# Shaping a minibinder against HxsD

Our target was the His-Xaa-Ser system protein HxsD, from Enterobacterales.

Target sequence: MFIKTIEKTNHSELVVRNSLYWMSAYTRWQLGADDNDWIVSFESFDDTIKFEFERRLNDYKLREAHQSHTGHIRASIISTVLRSIDARLTE

Starting binder: NPGETPEERIEREKKEALRVLEKVDREMVDYMLEKMRARGMDADDNELVLALHEKALEKMLEYLKSSTDFSEEAMKSLMRKVVNEALDEAQ

Modelled complex:
Amino acid sequence: MFIKTIEKTNHSELVVRNSLYWMSAYTRWQLGADDNDWIVSFESFDDTIKFEFERRLNDYKLREAHQSHTGHIRASIISTVLRSIDARLTE
Amino acid sequence: NPGETPEERIEREKKEALRVLEKVDREMVDYMLEKMRARGMDADDNELVLALHEKALEKMLEYLKSSTDFSEEAMKSLMRKVVNEALDEAQ
Repeated sequence: MFIKTIEKTNHSELVVRNSLYWMSAYTRWQLGADDNDWIVSFESFDDTIKFEFERRLNDYKLREAHQSHTGHIRASIISTVLRSIDARLTE
Repeated sequence: NPGETPEERIEREKKEALRVLEKVDREMVDYMLEKMRARGMDADDNELVLALHEKALEKMLEYLKSSTDFSEEAMKSLMRKVVNEALDEAQ
């Protein structure tokens, strides 16, 4: 059994779970947590599993950052439009 | 709408604007990928797509600060405009 500890500040639960979904093809795994960390146990472990898990963690982290960046701008767009419509009450 | 208070009109207009913004948001990335491919740009480069998507949204936000027309036709036209401007600047 191999235990991998991942800081919650570095990877969200969604990133870790999406990465682990693909690992089901290679090994059984369990996801736990304490206050600061995700705690992953792998039933089987080798260099292939380590490489694939780390690669998927990086890929999903990048995808999440993409969505996070555009989410903030989209919220600003919504706020701007709604404020413009609110201003029509005084005109 | 007869009998509608100004506050009721504003709420109706906000609901319509949100519906339009959601629709335009769903369409923007697909439109951008289509136009990138038509221009021979690398639509499979996720970091390039992220950067261009953020740029287009930033341009859209800036235009919306001075816009008063949030109809579906106007918003789709603006979406196409900011996508093409972002792509023009990248070439």

All structures and binding effects here were predicted, not measured, and may be mistaken.

## The hydrophobic stretch around target I77

We began with two mutations in the binder's second helix, L57Y and M60I. L57 lay against the target's T70, I73 and I77, and M60 against I77. The calculation disfavored the pair, so the starting design remained our template, the best design so far. Both new residues kept those partners, Y57 added target R74, and binder V49 reached target L62, but binder L64 lost target I77 and V81. Perhaps the new shapes disturbed the neighboring packing.

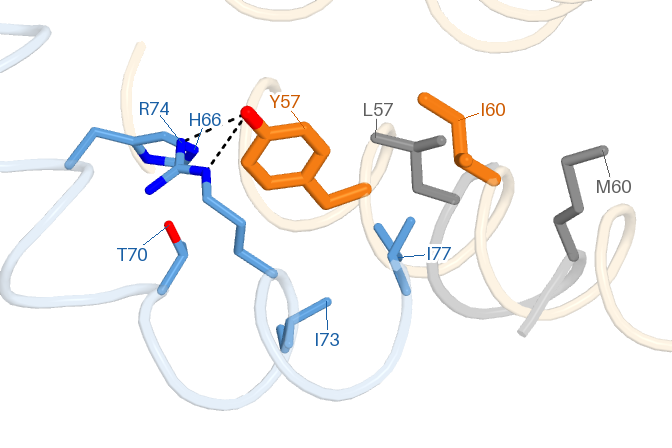
L57Y and M60I, with old side chains in gray, new ones in orange, and target H66, T70, I73, R74 and I77 in blue. Throughout, dashed lines are the polar contacts of just the one model drawn; the text goes by what most predictions agree on, which may be fewer bonds.

Next, M60F alone replaced the methionine resting on target I77. The calculation was indifferent, and the template stayed. F60 still met I77, while binder E54 lost target I73. An aromatic ring apparently fitted here without adding anything.

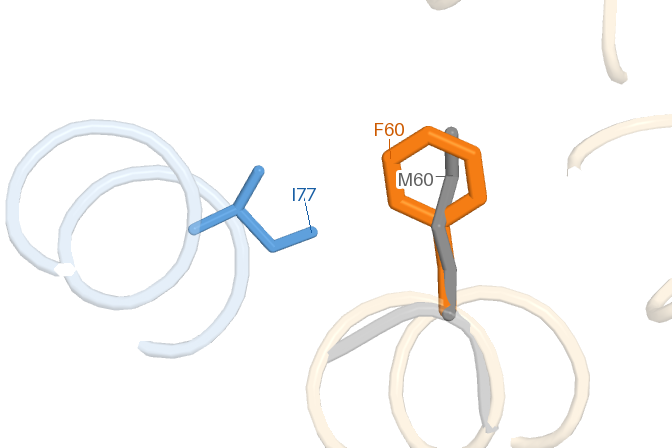
M60F beside target I77, with the old binder laid onto the new pose.

The following candidate combined L21E, in the first helix, with F70L, in a loop. L21 had touched target I77, I78 and V81, and F70 had covered V81, S84 and I85. This candidate was disfavored and dropped. E21 kept I78 and formed a salt bridge with target R74, but L70 only grazed its partners, and binder L64 lost V81. The new charge pair probably could not repay the lost hydrophobic cover.

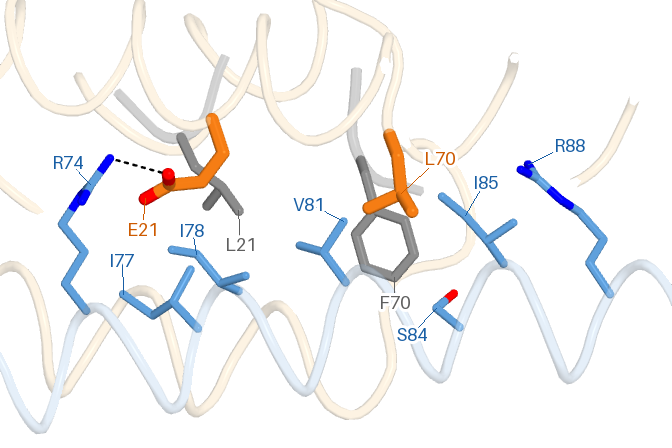
L21E and F70L among target R74, I77, I78, V81, S84, I85 and R88.

## The end of the site, near target L89

I10R and T68R introduced two arginines. Binder I10 had leaned on target L89, while T68, in a loop, had only brushed R88. Neither favored nor disfavored, the pair was left behind. R10 kept L89 and made a salt bridge to target D86; R68 made one to E91, plus a backbone hydrogen bond to R88. Exposed charges may have gained little by trading water for each other.

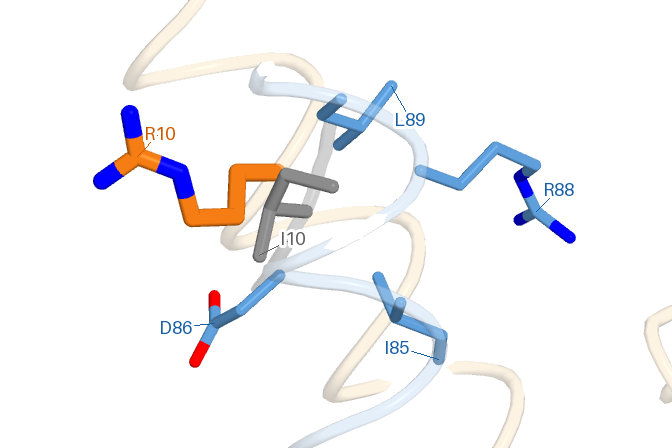
I10R near target I85, D86, R88 and L89.

Then I10V shortened that same neighbor of L89, while M28F changed a first-helix residue with no stable target contact. The calculation favored this candidate, and it became the template. V10 touched both I85 and L89, binder E7 reached L89, and binder K14 packed against D86, although binder L18 lost I78. Valine may have let the helix settle closer. F28 still made no lasting contact but could have acted within the binder, so the credit could not be divided.

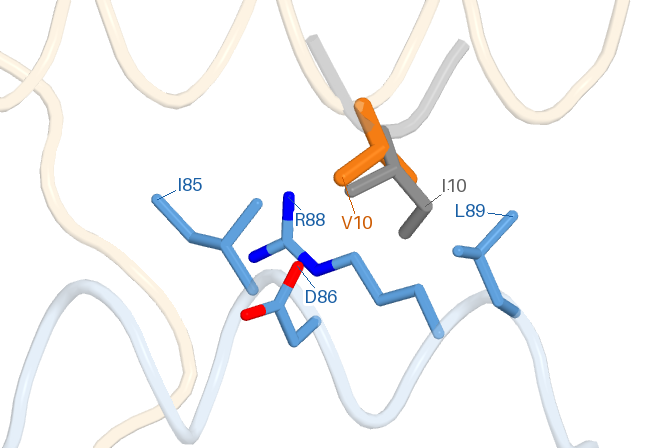
I10V with target I85, D86, R88 and L89.

## The second helix, facing target V81 and H66

L64A trimmed a binder leucine that rested on target I77 and V81. It made no real difference to the calculation, and we kept the template. Alanine scarcely reached T80 and V81, which suggested that the leucine's contacts were dispensable.

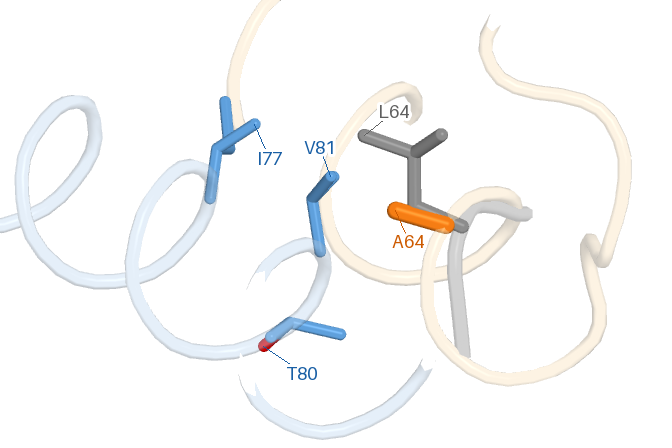
L64A opposite target I77, T80 and V81.

H53L replaced a histidine that both packed against target H66 and hydrogen-bonded to it. This mutation was favored and carried forward. L53 itself only skimmed H66, but binder D25 now hydrogen-bonded to that residue, V29 packed against it, and N46 bonded to the backbone of target N58. The benefit seemed indirect, as though removing the histidine let other parts of the binder engage.

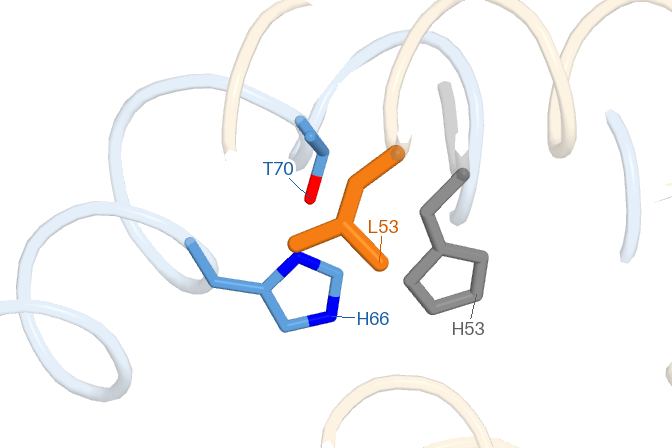
H53L beside target H66 and T70.

## The polar contacts and their neighbors

Now consider K14A with E54F. Binder K14 had lain along target L82, I85 and D86, forming a salt bridge with D86; E54 had lightly touched H69, T70 and I73. The calculation strongly disfavored the candidate, and it was discarded. No reliable binding pose emerged, so new contacts could not be read. Losing lysine's charge and long aliphatic stem was a plausible cause, though the bulky phenylalanine could also have mattered.

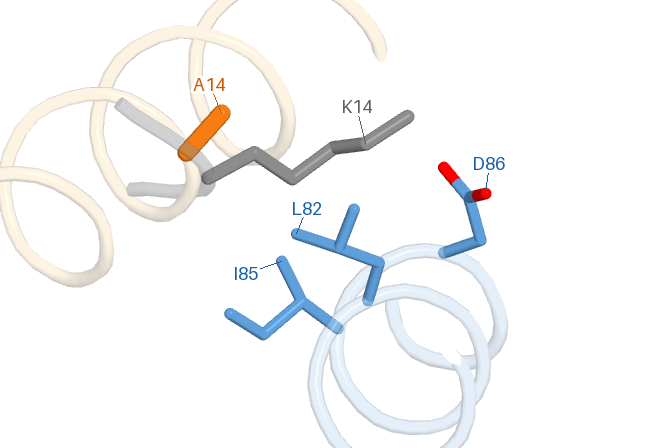
K14A near target L82, I85 and D86, with the variant laid onto the earlier design's pose.

E13Q came with L50M. Binder E13 had formed a salt bridge with target R88, and L50 had sat against L62, A65 and H66. The template was favored over this pair. Q13 held R88 through a hydrogen bond and M50 added H69, but binder N46 lost its bond to the N58 backbone. That loss, or the missing charge, might have outweighed the added packing.

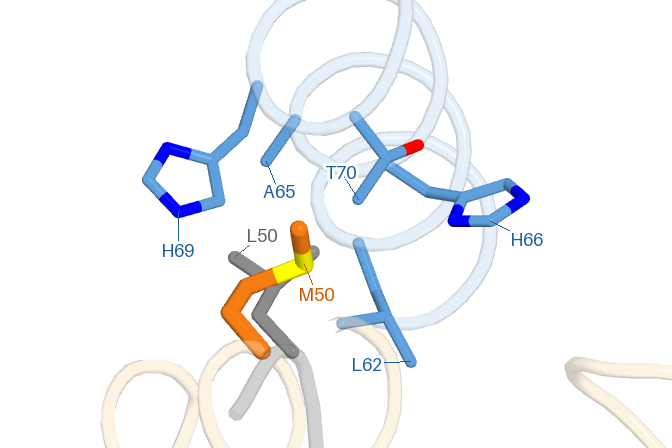
L50M among target L62, A65, H66, H69 and T70.

D25H and L50P changed the aspartate bonded to target H66 and, again, the leucine on L62, A65 and H66. They were heavily disfavored and set aside. H25 lay against target R74, and P50 against L62 and H69. Elsewhere, binder L33 lost L62, N46 lost the N58 backbone, and L57 lost R74. Proline, which lacks a backbone hydrogen-bond donor, may have distorted the second helix, although it was never tested alone.

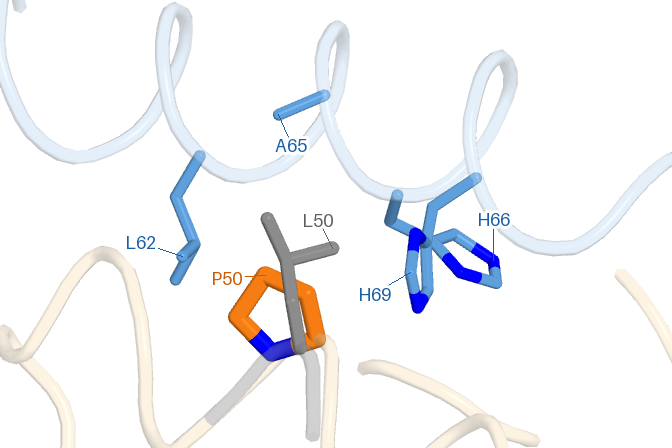
L50P facing target L62, A65, H66 and H69.

R26Q removed a charge from the first helix, where the arginine had only grazed target R63. The calculation showed no preference, so the template stood. Q26 had no persistent partner, consistent with a position contributing little to the interface.

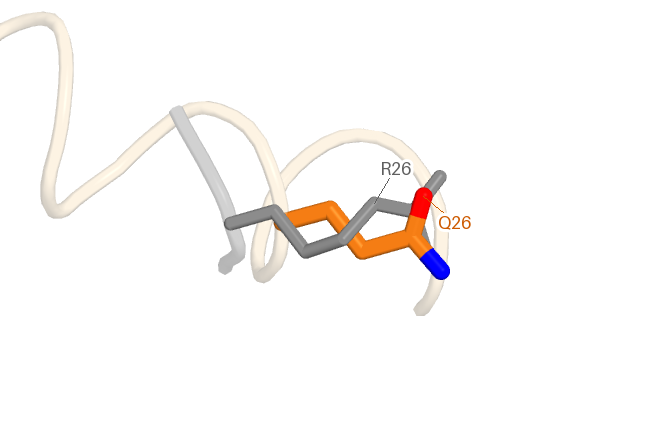
R26Q, with no target residue close enough to be drawn.

We returned to the lysine on target L82, I85 and D86 with K14T, joined by E58D, at a second-helix glutamate touching I73. This candidate was disfavored by a wide margin and not kept. T14 now touched H66, far along the target, and D58 formed a salt bridge with R74. Binder E7, V10 and D25 lost L89, I85 and H66, respectively. The binder had apparently shifted, possibly because the lysine had anchored it.

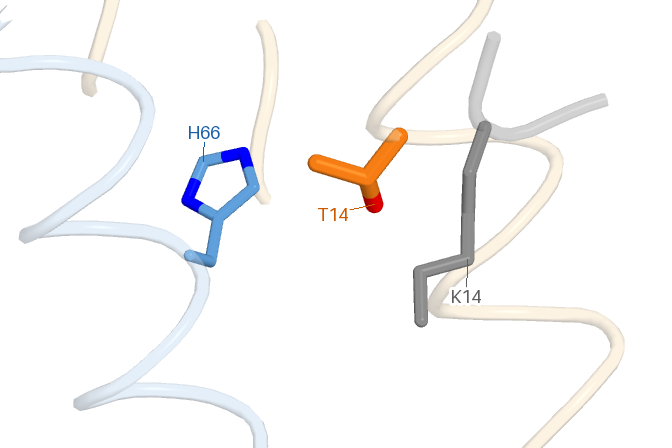
K14T beside target H66, with the old binder laid onto the new pose.

V29Q and L61R put polar side chains into both helices. V29 had contacted target L62 and H66, and L61 had contacted S76 and I77. The calculation sharply disfavored them, leaving the template unchanged. Q29 hydrogen-bonded to H66, R61 kept only I77, and binder L50 gained H69. However, binder D25, L33 and N46 lost their links to H66, L62 and the N58 backbone. At least one mutated position probably needed a hydrophobic side chain.

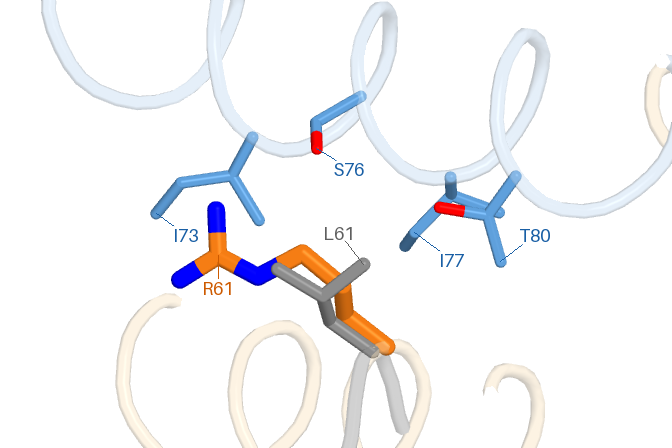
L61R near target I73, S76, I77 and T80.

## Along the helices, from target N58 to I85

E58K reversed a charge beside target I73, and L64A again shortened the leucine on I77 and V81. Together they were favored, and both entered the template. K58 still packed against I73, A64 just brushed T80, and binder L57 lost I77. These contacts did not explain the gain. The earlier neutral result for L64A pointed toward the lysine, but came from a different template.

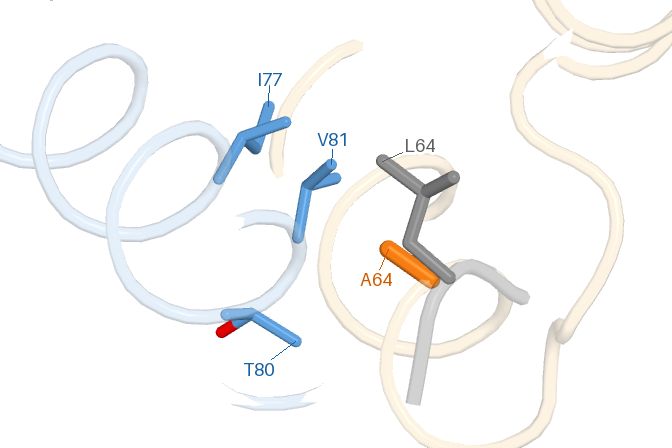
L64A with target I77, T80 and V81.

N46Q and E54A both altered the second helix. N46 had hydrogen-bonded to the backbone and side chain of target N58 and touched L62, while E54 had rested on I73. Strongly disfavored by the calculation, this candidate went no further. It yielded no trustworthy pose. Glutamine's extra methylene might have spoiled the hydrogen-bond geometry, or alanine might have left I73 uncovered.

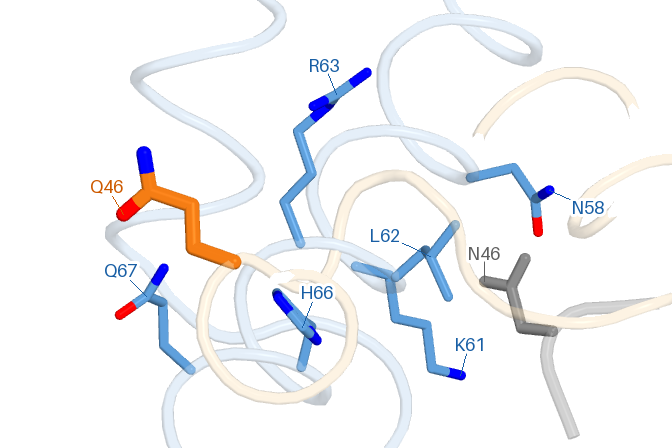
N46Q near target N58, K61, L62, R63, H66 and Q67, with the variant laid onto the earlier design's pose.

A17Y enlarged a first-helix alanine that had hardly reached target V81 and I85. The calculation disfavored it, and alanine stayed. Y17 packed against I85, but binder V10 and K14 both lost that residue, and E7 lost L89. The ring seemed to make its contact by wedging its neighbors away.

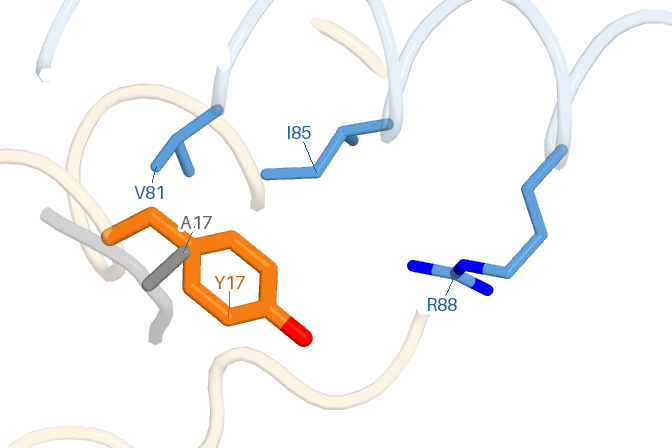
A17Y beside target V81, I85 and R88.

## The whole interface

The best design carried I10V, M28F, H53L, E58K and L64A. The calculation strongly favored it over the start, and its interface was predicted with confidence.

Final binder: NPGETPEERVEREKKEALRVLEKVDREFVDYMLEKMRARGMDADDNELVLALLEKALKKMLEYAKSSTDFSEEAMKSLMRKVVNEALDEAQ

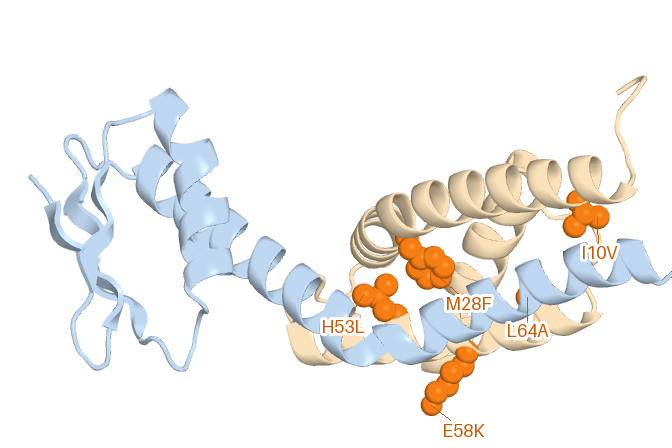
The final complex, with the target in pale blue, the binder in pale orange, and side chains that differ from the start as orange spheres.

So what did this target want? The predictions favored hydrophobic cover along its helical surface: binder L21 and F70 around target V81, L57 on I73, M60 and L61 on I77, V10 on I85 and L89, and V29, L50 and L53 around H66. Polar contacts framed that cover. Binder K14 and E13 paired with the opposite charges of target D86 and R88, binder D25 and D30 with target R74 and R63, and the short amide of N46 bonded to target N58.

The predictions also favored keeping binder position 17 small, while tolerating alanine at 64, phenylalanine at 60 and glutamine at 26. Extra salt bridges alone brought no predicted gain. The changes to avoid, with the caution that each was tested within a pair, were shortening K14, lengthening N46, putting proline in the second helix, and placing polar or charged side chains at hydrophobic positions 21, 29 and 61.